Fitting a nanobody to a Myxococcus pilus formation protein

How does a binder grip a surface that mixes long, charged side chains with small residues and exposed backbone? An arginine wants hydrogen-bond partners at its tip and nonpolar company along its stem, while a glycine or alanine lets a partner approach the main chain. That was the problem posed by this site, a stretch of strands and loops on a pilus formation protein N-terminal domain-containing protein from Myxococcus.

Target sequence: MRNTLKKLTLVALTVVGTTALAEERIELKVGDKHVITVKDLTRVALGNRETADVKTLGGGKLEITGLEAGTTRLLTWTRGGQQGDYAVVVTDSEQAAAK

Starting nanobody: QVQLQESGGGLVQAGGSLRLSCAVSGISVDLLEVYWYRQAPGKQRELVAIIGDGDWTFYADSAKGRFTISRDNTKNTVYLQMDNLKPEDTAVYYCNAFYGARNYWGQGTQVTVSS

The predicted pose of the binder on its target:
């Protein structure tokens, strides 16, 4: 059930400083990997490590792996003090659901 | 409907302590990723602490060693214990929960630290 109806100015608290729905979204299926690049990355945090995994690959690259259907938040920090805020949405793959 | 209600803010002398509470209704608190943020006048809101799945915790550098986030499932409440407070900690503190790709925010509680 996706009842993400809150369009609040509070969401504009992301480091990027975009408007109320500005958090980035990463959508993947269980078992999929997705790579993002964050220039000058210094730190990451993932709120629910059963939903997804994150691994640094060097050069500011983050590999996000979908582990279990659900959602979690990924936060990033850079040397310049910018913070990133990503909603990681993992959905069942047809192959995983068919098991 | 998930609702968050902060309490425990107030005026305190530098070096003192406060415990903030975030009471959760509408869902069990152990299903949530819970965050404390703060916003000082003229500044962007910044993360202070996270409590995630399995009581995993994370602290911003400004909070490490002084602040402790915790969860009490029997009271359905998350706490931020703030020790050795400094004037720089003066801000409105917000409780934020993340669940189902949605953010839920409390109204905020004012913390004022006087020298």

Numbering runs sequentially along each chain, with no antibody scheme applied. All structures and binding outcomes here were computed, and none was checked by experiment.

At the start, the nanobody's CDR1 and CDR3 loops gathered around the target's Thr71, Thr72 and Arg73, while CDR2 lay along the target segment from Arg43 to Glu50. A script chose the changes, making each mutant from the running best.

1. The predicted affinity of the F98Y mutant, set against the starting design, came out behind. Phe98 in CDR3 had rested against the target's Thr71, Thr72, Arg73 and Ala87, and with tyrosine there the complex could not be modelled reliably. The only addition was a hydroxyl, which suggests that this spot had little room for it, or no partner to offer it.

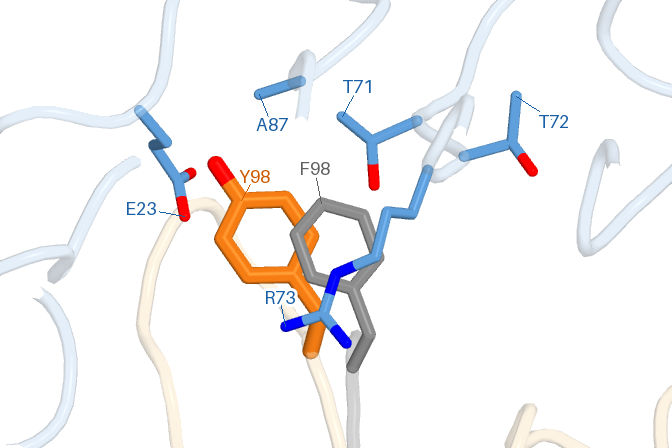
F98Y laid onto the earlier design's pose near the target's Thr71, Thr72, Arg73 and Ala87, with the old side chain gray, the new one orange and target residues blue. Throughout, dashed lines are the polar contacts of just the one model drawn; a bond that most other predictions lack is treated as absent in the text.

2. Our model estimated that N103T boosted binding. Asn103 in CDR3 had hydrogen-bonded to the target's Glu23 and Arg73, whereas the threonine only grazed Ala20 and Arg73. The contacts do not explain the gain, though they are a reminder that a hydrogen bond is not always worth keeping. N103T became part of the running best.

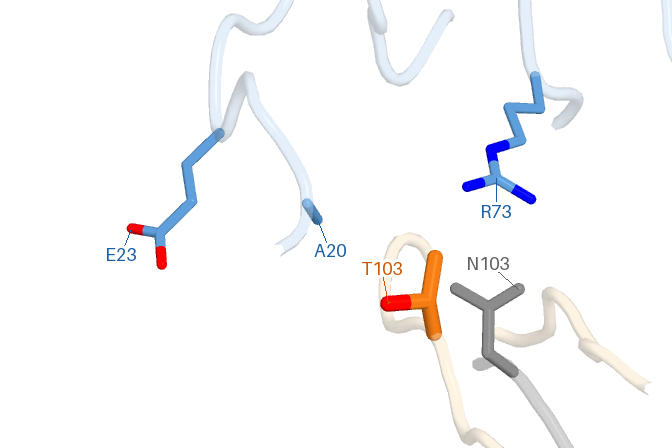
N103T with the target's Ala20, Glu23 and Arg73.

3. The sequence containing N96Y/F98Y/G100D/T103K was predicted to bind far more loosely, and it yielded no trustworthy arrangement with the target. These CDR3 changes disturbed both Asn96, which had hydrogen-bonded to the target's Arg73, and the well-seated Phe98. Gly100 and Thr103 had made only light contact. F98Y had already been unfavorable alone, but the larger loss cannot be assigned to any one change.

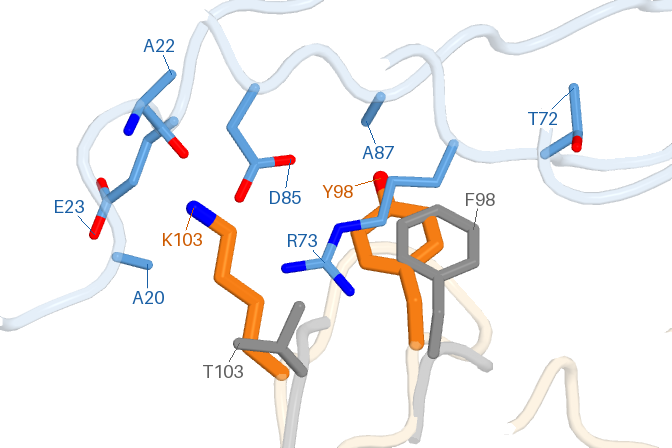
F98Y and T103K laid onto the earlier design's pose near the target's Ala22, Glu23, Thr72 and Arg73.

4. The G54K mutant came out ahead of the running best in predicted affinity. Gly54 in CDR2 had no lasting contact with the target, but the lysine reached the target's Glu50, lay against it and formed a salt bridge. The binder's neighboring Asp53 had sat close to that same glutamate, so a positive charge probably helped to ease an acidic corner. G54K was carried forward.

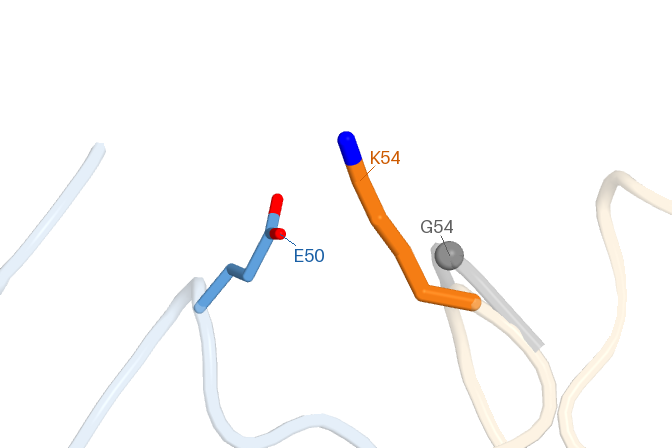
G54K with the target's Glu50.

5. By our model's estimate, W56Y strengthened binding. Trp56 in CDR2 had leaned on the target's Leu46 and Arg49, and the smaller tyrosine kept Arg49 while trading Leu46 for Gly47. Elsewhere, the binder's Glu33 gained a hydrogen bond to the target's Asn48. The slimmer ring may have let the nanobody settle more comfortably against this loop, and it was kept.

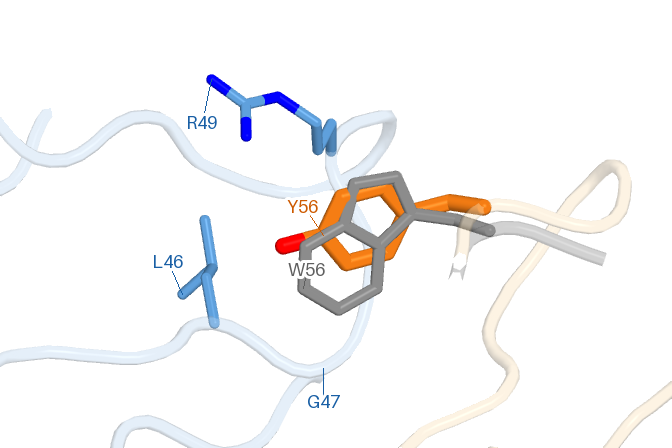
W56Y with the target's Leu46, Gly47 and Arg49.

6. The sequence containing Y56F was expected to hold the target more loosely. Phenylalanine met the target's Gly47 and Arg49 just as tyrosine had, and the binder's Lys64 even lost an unfavorable proximity to the target's Arg43. The contacts therefore leave the drop unexplained. Tyrosine's hydroxyl may suit this polar loop, although no hydrogen bond from it to the target appeared.

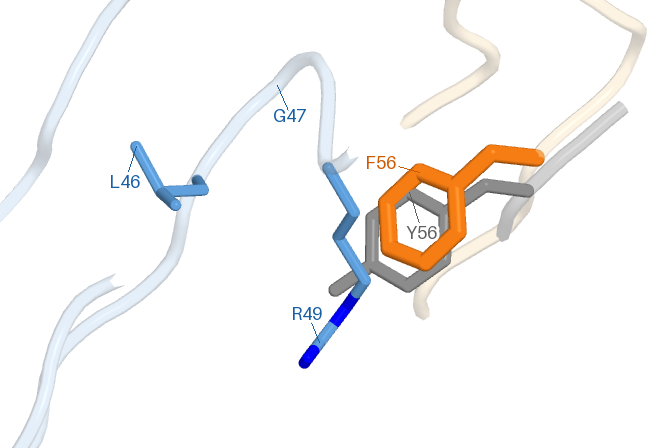
Y56F with the target's Leu46, Gly47 and Arg49.

7. For F58D, predicted affinity came out about even with the running best. Phe58 in CDR2 had rested on the target's Ala45, while the aspartate merely brushed Arg43 without forming a salt bridge. The binder also lost the Glu33 hydrogen bond to Asn48 and the Asp61 salt bridge to Arg43, but shed the like-charge pairing of its Lys64 with that arginine. The ring was apparently dispensable, though Phe58 stayed in the running best.

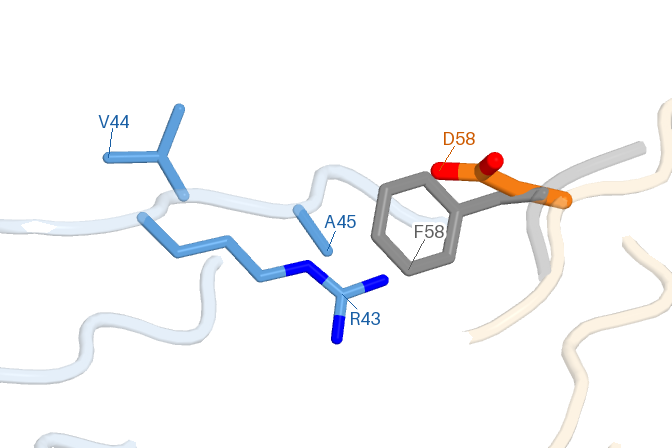
F58D with the target's Arg43, Val44 and Ala45.

8. Our model estimated that Y35E greatly diminished binding. Tyr35 in CDR1 had lain across the target's Arg73 and Leu75. Glutamate made a salt bridge with the arginine but gave up the leucine, and hydrogen bonds shifted elsewhere, with the binder's Glu33 again losing the target's Asn48. A complementary charge seems to have been a poor substitute for a broad ring that covered both residues.

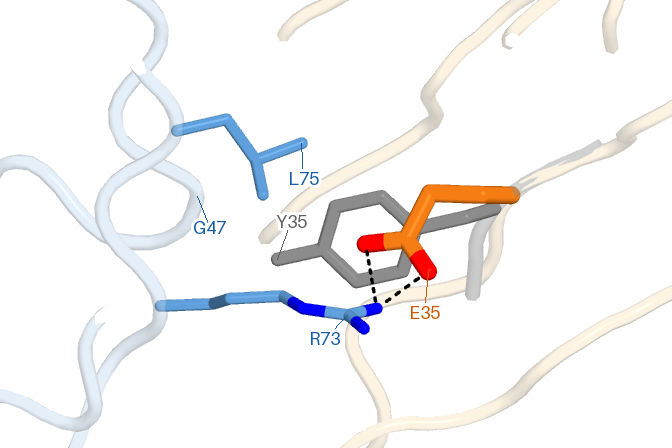
Y35E with the target's Gly47, Arg73 and Leu75.

9. With E33Y, the nanobody was predicted to bind far less tightly, and no credible complex emerged. Glu33 in CDR1 had nestled against the target's Gly47, Asn48 and Thr72, hydrogen-bonding to the latter two and to the backbone of Asn48 and Arg73. A carboxylate can accept hydrogen bonds from several directions at once, which a bulky ring with a lone hydroxyl probably could not reproduce.

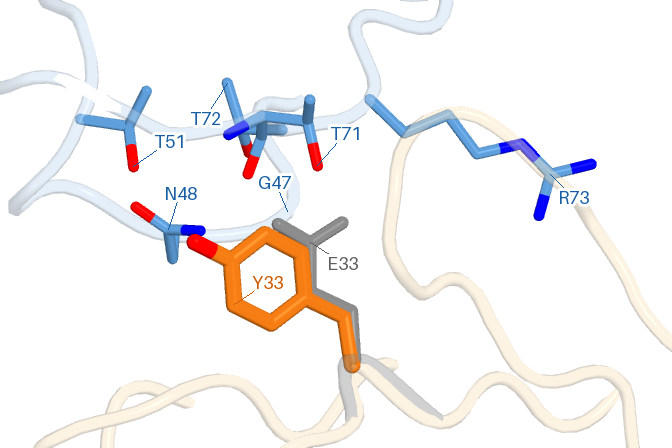
E33Y laid onto the earlier design's pose near the target's Gly47, Asn48, Thr72 and Arg73.

10. The computed affinity of the Y35H mutant fell far behind the running best. Its placement on the target was too uncertain for new contacts to be read. Histidine is aromatic, but it is shorter and more polar than tyrosine. Together with Y35E, this suggested that spanning the target's Arg73 and Leu75 took tyrosine's reach and nonpolar face.

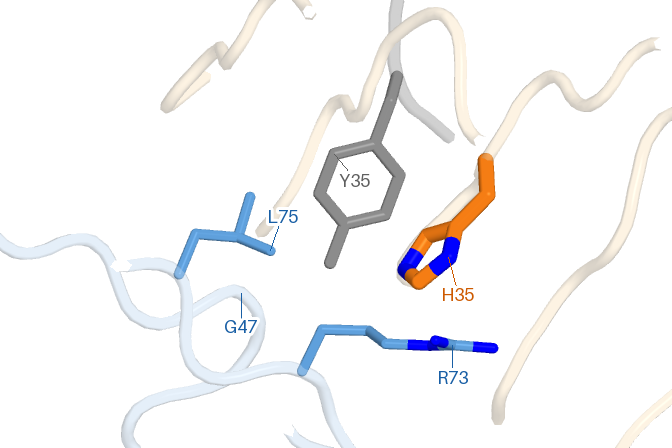
Y35H with the target's Gly47, Arg73 and Leu75.

11. Our model estimated that D53S/F58D/A101G/T103I improved binding. In CDR2, Ser53 removed a negative charge from beside the target's Glu50 and hydrogen-bonded to Asn48, while Asp58 only skimmed Arg43 and Ala45. In CDR3, light touches gave way to main-chain hydrogen bonds, from Gly101 to the target's Ala22 and from Ile103 to Ala20. The isoleucine also tucked against the target's Leu21, Ala22 and Arg73.

   As with F58D alone, the binder lost its Glu33 bond to Asn48 and its Asp61 and Lys64 charge interactions with Arg43. That change had been roughly neutral, so the gain more likely came from the others, though none was tested separately. All four entered the running best.

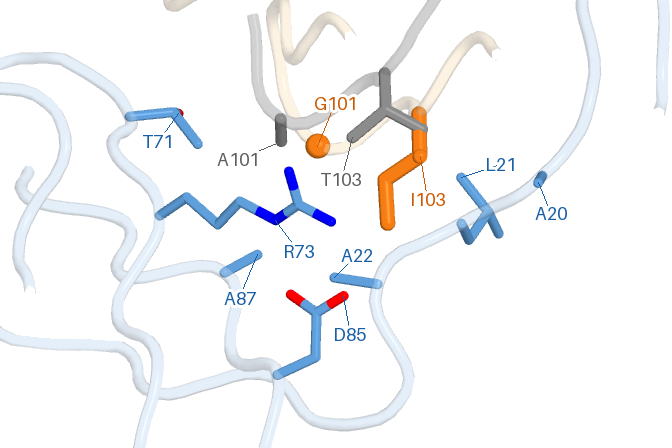
T103I and A101G with the target's Ala20, Leu21, Ala22 and Arg73.

12. The sequence containing N96Y was modelled as binding far more weakly. Asn96 had hydrogen-bonded to the target's Arg73, and the tyrosine found no persistent contact at all. New hydrogen bonds appeared elsewhere, including one from the binder's Tyr37 to Arg73, while its Gln44 lost the backbone of the target's Gly81. The compact amide seems to have fitted beside the arginine in a way the large ring could not.

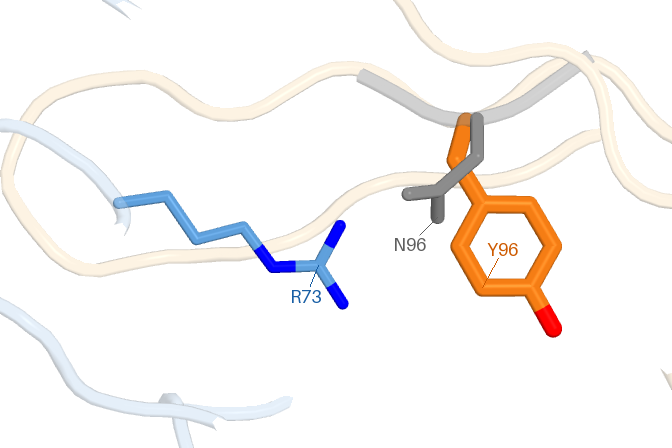
N96Y with the target's Arg73.

13. In predicted affinity, Y35W/G52P/F98E/G101S trailed the running best by a wide margin, with no dependable binding geometry. The changes enlarged the ring over the target's Arg73 and Leu75 and put a charge in place of Phe98. They also replaced two glycines, one near the target's Gly47 and one bonded to the backbone of Ala22. Crowding, a misplaced charge or lost flexibility could each have contributed.

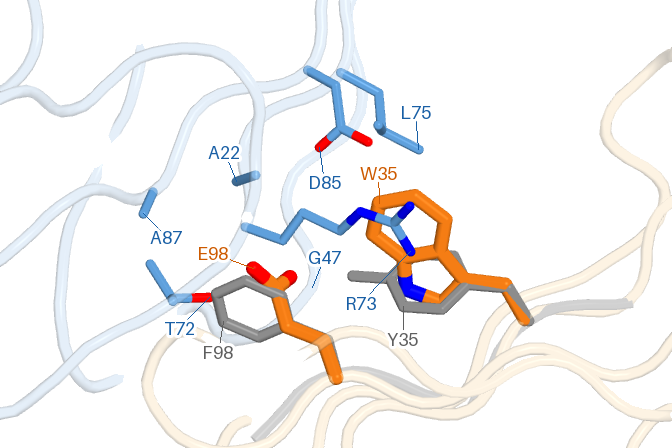
F98E and Y35W laid onto the earlier design's pose near the target's Thr72, Arg73, Leu75 and Ala87.

14. Our model estimated that S53L/Y56N/N96I/F98T sharply reduced binding, and it could not settle on a convincing complex. Nonpolar side chains replaced Ser53 and Asn96, which had hydrogen-bonded to the target's Asn48 and Arg73. Small polar ones replaced the rings that had met Arg49 and the patch around Thr72. The chemistry was reversed at each position, so no single culprit can be named.

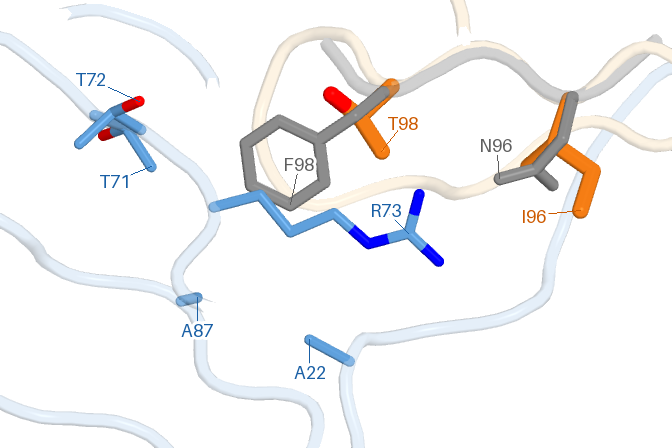
F98T and N96I laid onto the earlier design's pose near the target's Thr71, Thr72, Arg73 and Ala87.

15. The sequence containing I103F was predicted to grip the target much more loosely. Phenylalanine kept contact with the target's Arg73 but lost Leu21, Ala22 and the main-chain hydrogen bond to Ala20. New contacts from the binder's Tyr37 and Ser53 did not make up for it. Both side chains are hydrophobic, so shape was the likely issue, with the ring perhaps too large to let the two backbones pair.

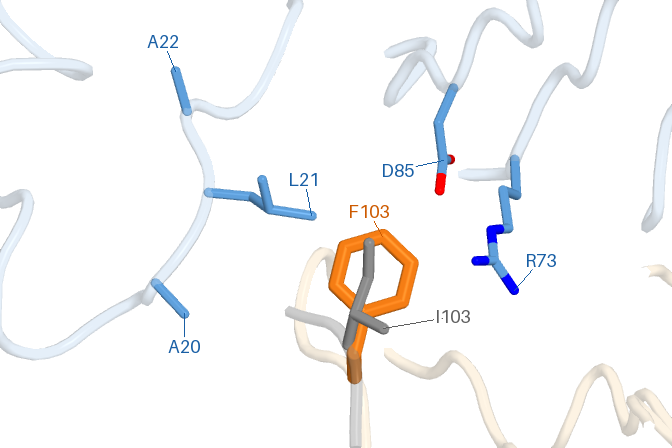
I103F with the target's Ala20, Leu21, Ala22 and Arg73.

16. The expected affinity of the E33K mutant came out far behind the running best, and its position on the target was left unresolved. Glu33 had been hydrogen-bonding to the target's Thr72 and the backbone of Arg73. Lysine's charged tip cannot accept hydrogen bonds, and it would bring a positive charge near an arginine. As with E33Y, losing the carboxylate was the likely cost.

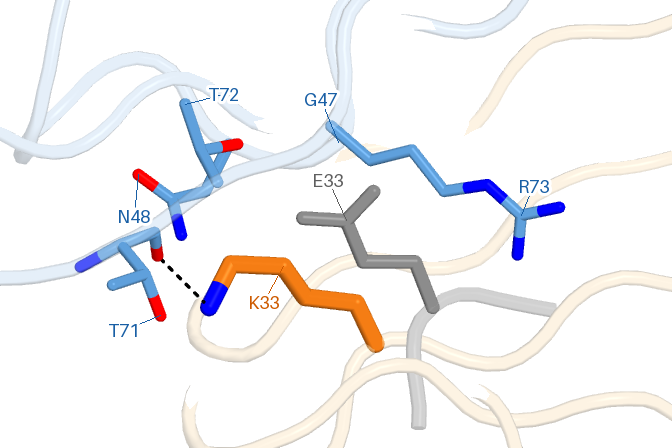
E33K laid onto the earlier design's pose near the target's Gly47, Asn48, Thr72 and Arg73.

17. Our model estimated that K54G/Y56W/D58F/G101A, which restored four starting residues, weakened binding greatly. Gly54 gave up the target's Glu50, Phe58 found no stable partner, and Ala101 exchanged the main-chain bond to Ala22 for glancing contacts. Trp56 did hydrogen-bond to the backbone of the target's Leu46 and Gly47, and the binder's Asp61 regained its salt bridge with Arg43. The loss agreed with the earlier gains from G54K and W56Y, although it cannot be divided among the changes.

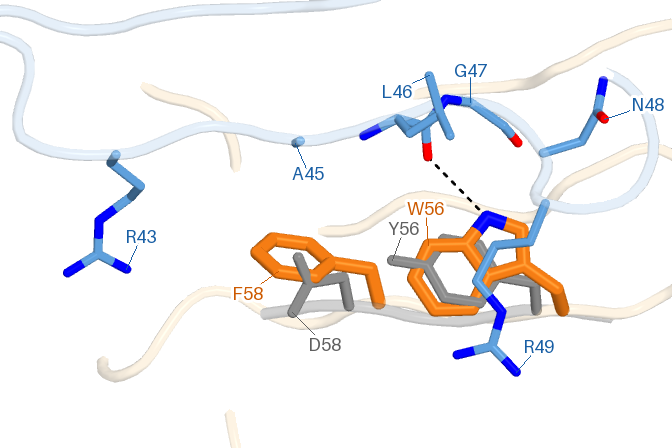
Y56W and D58F with the target's Arg43, Ala45, Leu46, Gly47 and Arg49.

The best design overall was mutant 11, which differed from the start by D53S/G54K/W56Y/F58D/A101G/N103I. Its interface was modelled with confidence, and it was predicted to bind far better than the starting nanobody.

Final sequence: QVQLQESGGGLVQAGGSLRLSCAVSGISVDLLEVYWYRQAPGKQRELVAIIGSKDYTDYADSAKGRFTISRDNTKNTVYLQMDNLKPEDTAVYYCNAFYGGRIYWGQGTQVTVSS

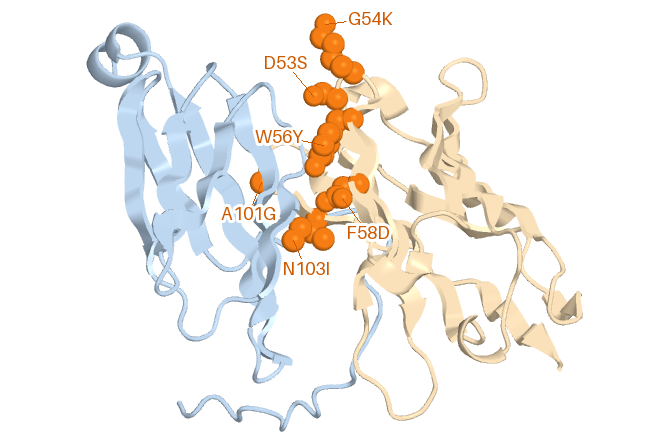
The whole final complex, with the target pale blue, the binder pale orange and the side chains that differ from the start shown as orange spheres.

The predictions favored a closely fitted core around the target's Arg73, carried by four binder positions. They called for a carboxylate at 33 to meet Thr72 and the Arg73 backbone, a tyrosine at 35 to span Arg73 and Leu75, a compact amide at 96 to hydrogen-bond to the arginine, and a plain phenyl ring at 98 against Thr71 to Arg73 and Ala87.

The predicted gains came from around that core. Against the target's loop from Gly47 to Glu50, the binder did best with lysine at 54 and tyrosine at 56, accompanied by a small neutral serine at 53, while 58 accepted either a ring or an acid. Against Ala20 to Ala22, glycine at 101 and a branched isoleucine at 103 allowed backbone pairing, although they and the serine were only introduced as a group.

The predictions argued against a positive charge or a ring at binder position 33, shorter polar residues at 35, large rings at 96 and 103, and even an added hydroxyl at 98. Above all, they favored keeping a good fit over trading it for a new salt bridge.